# A nanobody against a bacterial PaaI family thioesterase

The target was a bacterial PaaI family thioesterase: MSQERVDSLNEFAREKHPGLVGVELLSCGPEEVTGRLDVRAELVAGTGFLWAPVVVTLADWLCAAGTPLHTPDGSSFTTIEFKSNFLGTVREGGAIFGRARPVHAGRTTQVWDVEVSDEGSGRTIALFRATQMILPPRS

The starting nanobody, numbered sequentially along the chain like the target: QVQLVESGGALVQPGGSLRLSCAASGFTFKIYAMRWYRQAPGKEREWVAGMLVKNGETSYEDSVKGRFTISRDDARNTVYLQMNSLKPEDTAVYYCNVVSPREYWGQGTQVTVSS

Predicted starting complex, target first:
């Protein structure tokens, strides 16, 4: 069940922005969604450190992957707010790991937290929160 | 089913050495990172050392750099922490941590450095 969803979402994203950036979904369950990304040369700033918006791409995709698991069939969602605090960075050749968890899953809104870390050291490089608005099905 | 088992914790004198082992079993997915953490009494758990599996790159917390070495044996699915020049402030429970789609933790092994 969760592996089938992971494979499907990775295939869907392959030709979209998350796939272009290189985000890989690793696990997807109602209480936790994880993913990762290799820090390639195209993703770093001139200093050789990871471009901050790439971190946001990973975190936002993990939230998007998890939101439907708390959303009624036929409903959709849109992100209405997110924030990221950057606490560290990763050099080219490294990798980042994200862990997303729902902190609120209501009928009309969901709030998700994501901790993004240096995959090798485990040191936190960003804290991210997103708010999803749940949209009822169209008649 | 997934298990991480640490071993090698002991009582040692200041200046001594220990080698901790973490045996990983039951993993059916790729392992992406292997790490060591520690927790002293009354303190929060803190990171000590880590290894990125794809390229073997290691990193260390400043206070252990030059004294501790993380390594692995891929054939046995085991990660090690060689601890040299041990100090009383290294006294803690040491935990193994592995990223393999999720994070997994071992139960810990006690290291005590005391005269």

All the structures and effects on binding described here were computed, and none was measured.

## The CDR3 and CDR2 contacts

The first mutant carried V99I in CDR3, and it came out behind the starting design in the prediction. Isoleucine lay against target F97, just as valine had. Elsewhere on the binder, though, Y32 lost touch with target E119, and R35 with target S121 and G122. The extra methyl group may have nudged the nanobody away from that target loop while adding little against the aromatic ring.

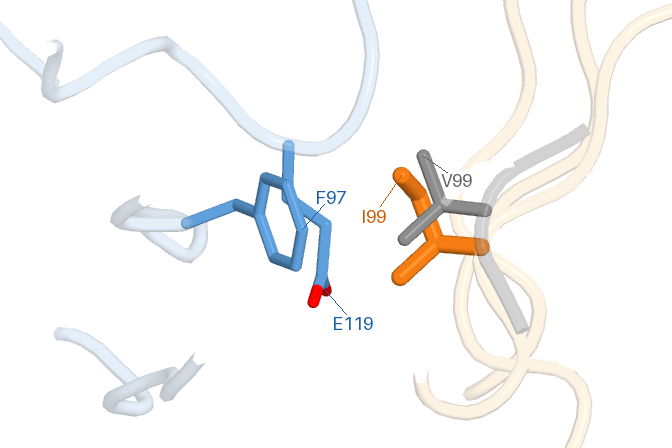
The V99I swap near target F97 and E119, with the old side chain in gray, the new one in orange and target residues in blue. The close-ups each come from a single predicted structure, whose polar contacts are dashed; the description keeps to bonds found in a majority of the models.

Next came L52F in CDR2, which was predicted to weaken binding greatly. In the parent, meaning the best design so far, L52 nestled against target G94, E119 and G120. With phenylalanine, the nanobody could not be placed reliably. Glycines let a partner come right up to the backbone, and a rigid ring probably fitted that close approach less well than leucine.

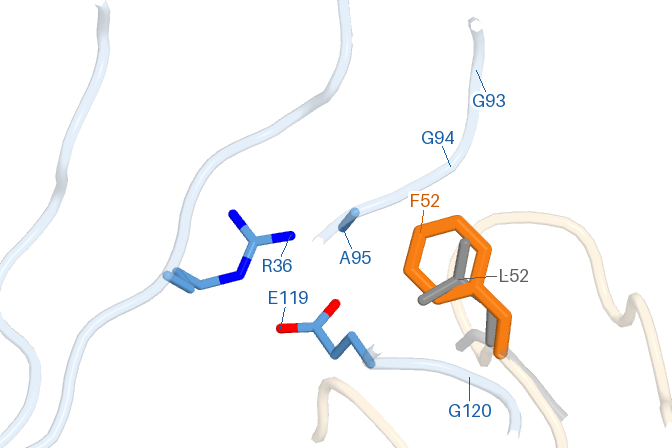
The L52F swap, with target R36, G93, G94, A95, E119 and G120.

The double mutant G50Q and P101V came out far behind in the prediction. The parent's G50 had grazed target G120, while its P101 rested on target L26 and made a backbone hydrogen bond to target T34. The mutant had no trustworthy binding mode. Glutamine may have needed room that glycine had not, but the two swaps could not be judged separately.

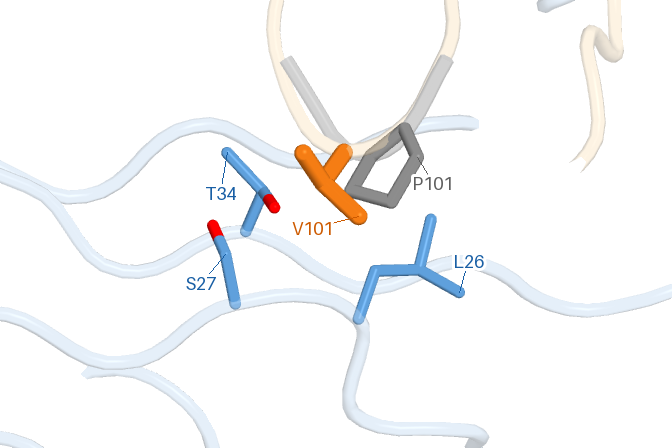
The P101V swap, laid onto the parent's pose, with target L26, S27 and T34.

With K54V and E103Y together, predicted binding was sharply reduced. Binder K54 had formed a salt bridge with target D38 and a hydrogen bond to the backbone of target G94. Binder E103 had paired with target R99 and leaned on target F97. Neither replacement carried a charge, and no convincing complex emerged. Losing the charge pairing was a plausible cause, although either swap might have done most of the damage.

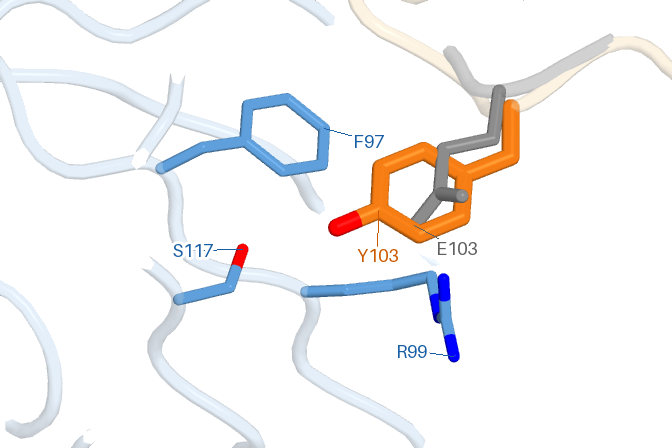
The E103Y swap, laid onto the parent's pose, with target F97, R99 and S117.

## CDR3 along the target strands, and position 52

P101A was predicted to be beneficial, and this mutant became the parent. Alanine gave up proline's contact with target L26, but it kept the backbone hydrogen bond to target T34 and added one to target S27. Proline has no amide hydrogen to donate, and its ring restricts the backbone. Removing that ring probably let CDR3 settle more comfortably against the target's strands.

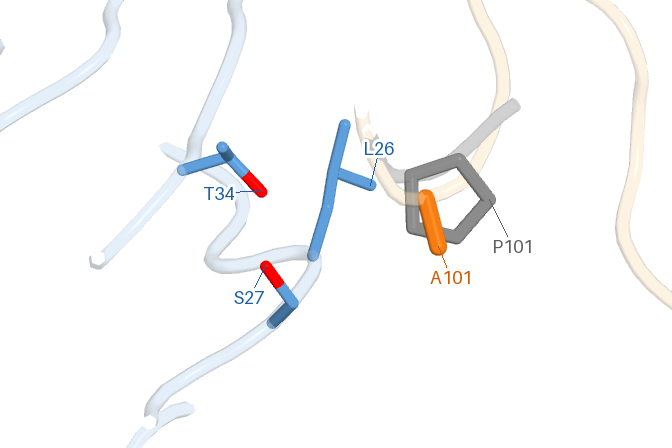
The P101A swap, with target L26, S27 and T34.

Combining L52Y with S100T was expected to hurt badly. Tyrosine touched the same target residues as leucine, G94, E119 and G120, and position 100 made only glancing contacts before and after. However, binder K54 lost its hydrogen bonds to the backbone of target G93 and G94, and the bond to the backbone of target S121 passed from binder W47 to Y37. The result echoed L52F and suggested that a ring displaced CDR2, though S100T could have contributed.

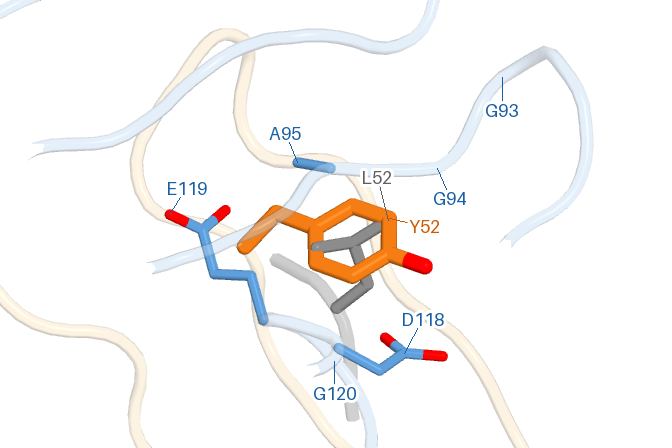
The L52Y swap, with target G93, G94, A95, D118, E119 and G120.

The following mutant paired V99L with A101P and was predicted to be strongly deleterious. Leucine stayed on target F97 and also reached target E119. The restored proline regained target L26, but the backbone hydrogen bonds to target S27 and T34 disappeared. Binder R35 also left target G122, and binder E103 left target F97. This fitted the idea that proline was awkward at 101, without clearing leucine of a share in the loss.

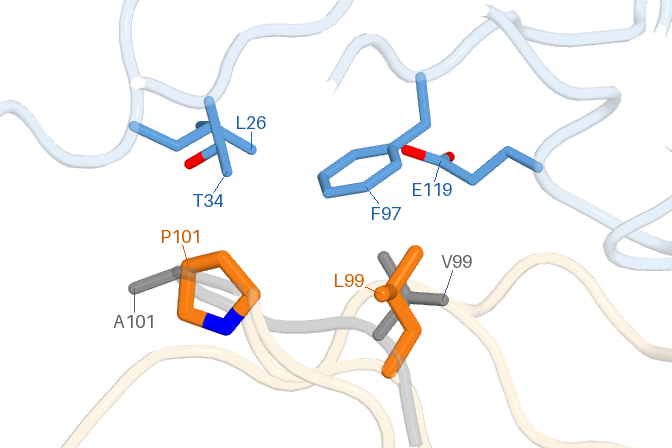
The A101P and V99L swaps, with target L26, T34, F97 and E119.

For S100R, predicted binding was much reduced. Arginine, like serine, only brushed target L26 and F97, and it found no charged partner. The surrounding contacts were reshuffled: among other changes, binder Y32 gained a hydrogen bond to target E24, while binder K54 lost one to the backbone of target G93. These mixed shifts did not clearly explain so large a drop.

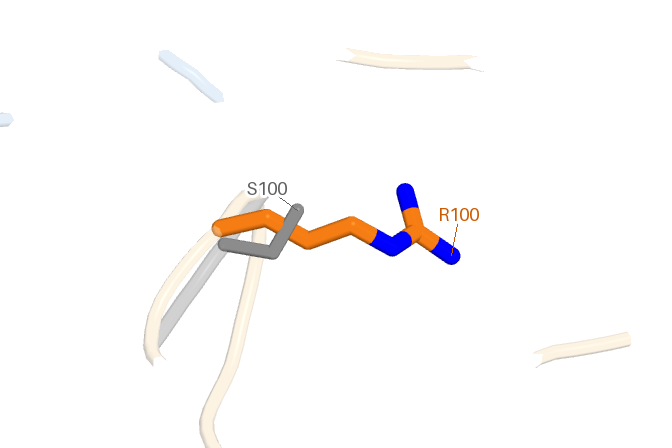
The S100R swap, with no target residue close enough to be drawn.

## The CDR2 flank and CDR1

E57L, in CDR2, was predicted to strengthen binding, and it joined A101 in the parent. Glutamate had made no lasting contact, whereas leucine lightly touched target G93 and G94. Binder R35 shifted from target G122 toward G120, Y37 took over from W47 in bonding to the backbone of target S121, and Y32 let go of target E119. The new leucine contact was slight, so the benefit may have come from removing a negative charge facing a patch that included the acidic target residues D38 and E119.

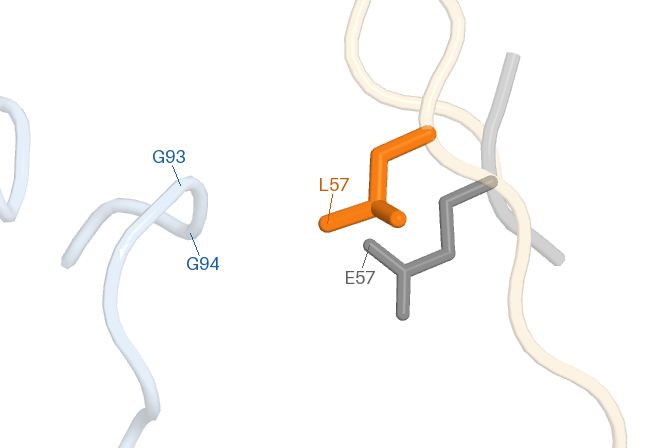
The E57L swap, with target G93 and G94.

In CDR1, Y32R was expected to hurt. Tyrosine had hydrogen bonded to target E24 and lain against target L26 and R36. Arginine kept those neighbours, formed a salt bridge with target E24 and reached target E119, while binder R35 and W47 picked up contacts too. But it also put a positive charge beside target R36. That repulsion may have outweighed the gains, a reminder that a new salt bridge has to be judged along with the charges around it.

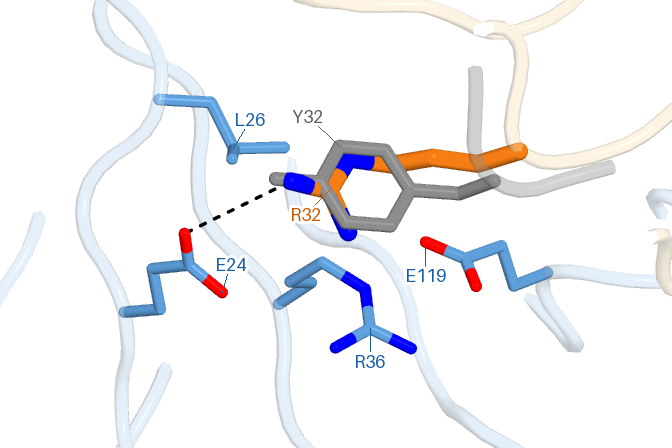
The Y32R swap, with target E24, L26, R36 and E119.

G50E together with A101F was predicted to weaken binding severely. In this parent, G50 sat just within reach of target G120, and A101 held its backbone hydrogen bond to target T34. The mutant yielded no dependable pose. Both swaps put a large side chain where a tiny one had been, and glutamate also brought a charge toward the loop carrying target E119. Crowding at either site could have been responsible.

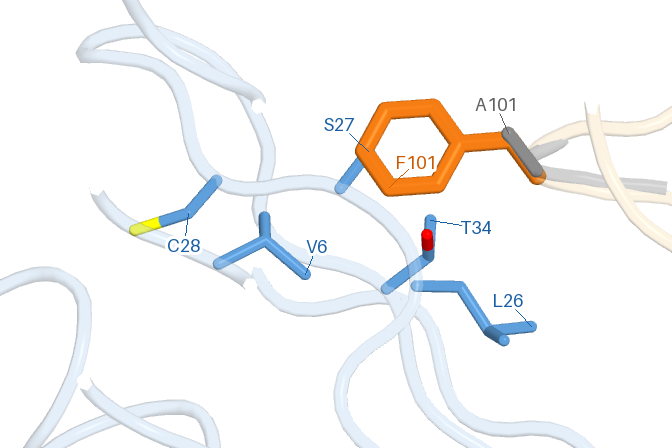
The A101F swap, laid onto the parent's pose, with target V6, L26, S27, C28 and T34.

The single swap A33N came out far behind in the prediction. Alanine's methyl group had sat directly against target E119, and with asparagine the position of the nanobody became uncertain. The likely reading was that this spot had little space for a larger, polar group, even one able to hydrogen bond to glutamate.

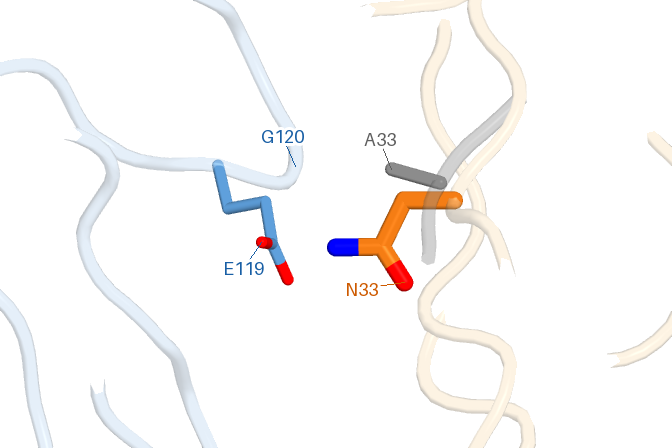
The A33N swap, laid onto the parent's pose, with target E119 and G120.

K30P was predicted to be neutral, and the parent kept its lysine. Neither residue made a persistent contact with the target. In this background, CDR1 apparently tolerated both the lost charge and the stiffer backbone.

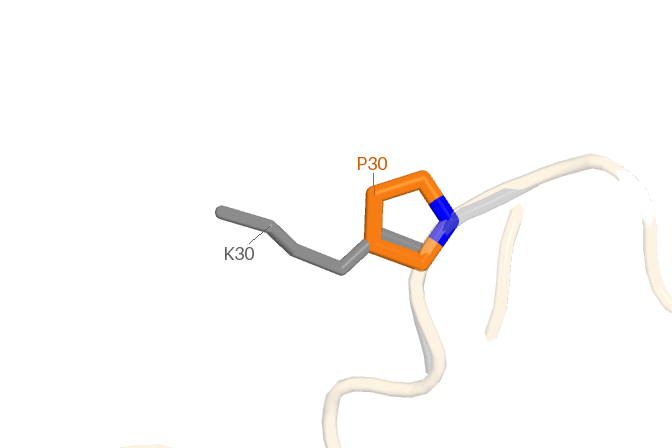
The K30P swap, with no target residue close enough to be drawn.

## Around target E24, L26 and G120

With Y32N and A101T, predicted binding was improved, and both swaps were carried forward. Asparagine stayed against target R36 but gave up tyrosine's contacts with target E24 and L26. Other binder residues took over both partners. K30 now formed a salt bridge with target E24, and T101 lay against target L26 while keeping the backbone hydrogen bond to target T34.

Threonine thus offered proline's contact without its constrained backbone, and the smaller residue at 32 may have let K30 approach. The credit belonged to the pair, since neither swap was made alone.

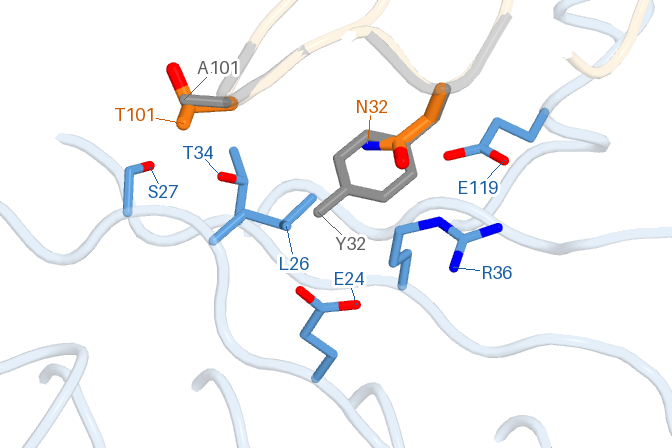
The A101T and Y32N swaps, with target E24, L26, S27, T34, R36 and E119.

T101P was predicted to be deleterious. Locally little changed, because proline also touched target L26 and kept the backbone bond to target T34. Farther off, binder W47 gained a hydrogen bond to the backbone of target G120, but binder F29 lost its contact with target Q3, and the salt bridge from binder K30 to target E24 broke. A stiffer CDR3 may have tilted the nanobody enough to loosen CDR1.

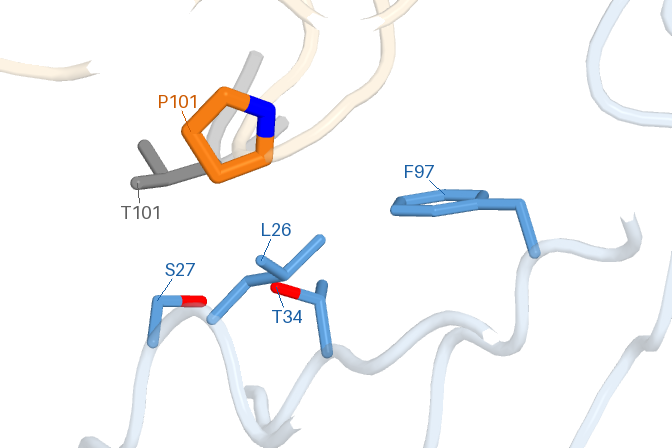
The T101P swap, with target L26, S27, T34 and F97.

S100R, made this time in the new parent, came out behind in the prediction. Once again arginine merely skimmed target L26 and F97, as serine did. Binder F29 parted from target Q3, and binder K30 from target E24. Taken together, the results in both backgrounds suggested that this long, charged side chain disturbed the fit indirectly and offered nothing at its own site.

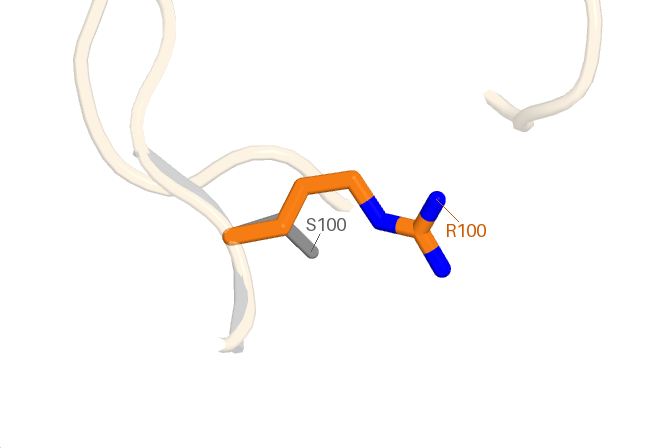
The S100R swap in the newer parent, with no target residue close enough to be drawn.

With V99L alone, predicted binding was essentially unchanged, so valine stayed. Leucine kept target F97 and added target E119. Binder W47 gained packing and a hydrogen bond at target G120, while binder R35 lost those same interactions and its packing on target S121. The exchange apparently evened out. It also pointed toward proline as the main liability in the earlier V99L and A101P mutant, although the parents differed.

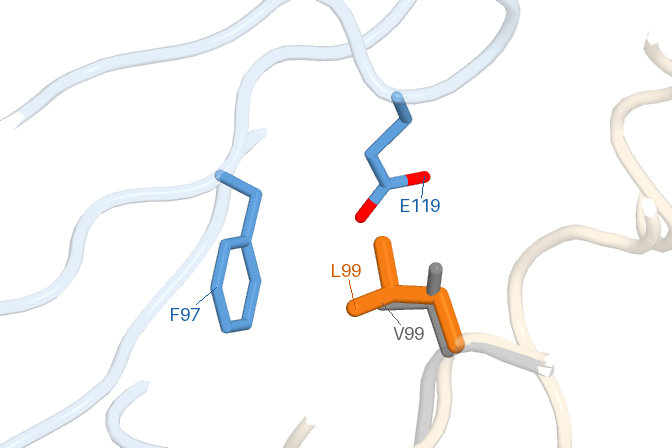
The V99L swap, with target F97 and E119.

G50A was expected to hurt. Glycine had scarcely reached target G120, whereas alanine pressed against it, and no other contact changes were seen. The added methyl group may have crowded the target loop, or the binder may have needed glycine's backbone freedom. Either reading was consistent with the double mutants carrying glutamine or glutamate here.

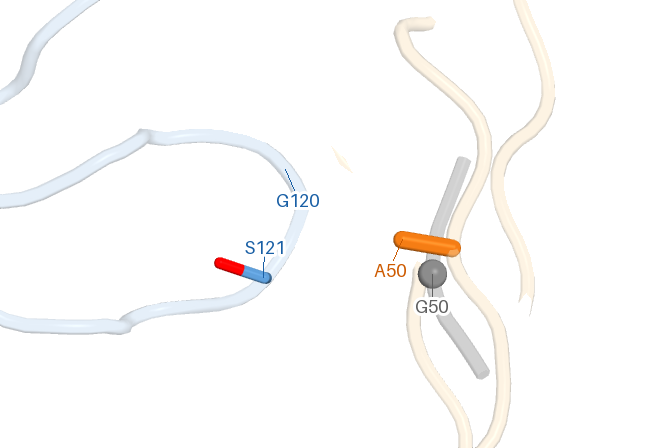
The G50A swap, with target G120 and S121.

## What the target wants from a binder

The best design overall differed from the start by Y32N, E57L and P101T. It came out far ahead of the starting nanobody in the prediction, and its interface was modelled with confidence.

Its sequence: QVQLVESGGALVQPGGSLRLSCAASGFTFKINAMRWYRQAPGKEREWVAGMLVKNGLTSYEDSVKGRFTISRDDARNTVYLQMNSLKPEDTAVYYCNVVSTREYWGQGTQVTVSS

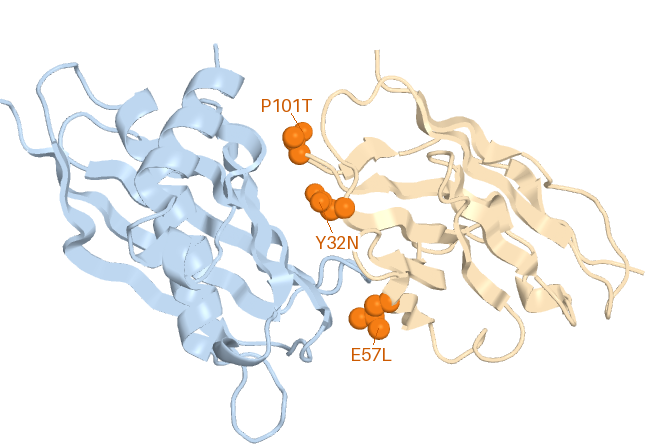
The whole final complex, with the target in pale blue, the binder in pale orange and the side chains that differ from the start as orange spheres.

The predictions favored a close fit around the target loop from E119 to S121, with small residues at binder positions 33 and 50, alanine and glycine respectively. Binder R35 hydrogen bonded to that loop's backbone, and W47 lay against target S121. Binder L52 covered target G94, A95 and E119, while N55 bonded to the backbone of target G93. Nearby, leucine was preferred to glutamate at binder position 57.

Along the target's strands, the predictions favored an aliphatic residue at binder 99 against target F97, with valine or leucine ahead of isoleucine. They also favored keeping serine at 100, and a modest side chain at 101 whose backbone could bond to target T34. Threonine served there in combination with a neutral asparagine at binder 32, beside target R36.

Complementary charges completed the modelled interface: binder K30 with target E24, binder K54 with target D38, and binder E103 with target R99. Binder F29 added a hydrophobic contact with target Q3. Their individual worth in the best design was not isolated.

The swaps to avoid, according to the predictions, were aromatic rings at binder 52, added bulk at 33 or 50, arginine at 32 or 100, and proline at 101.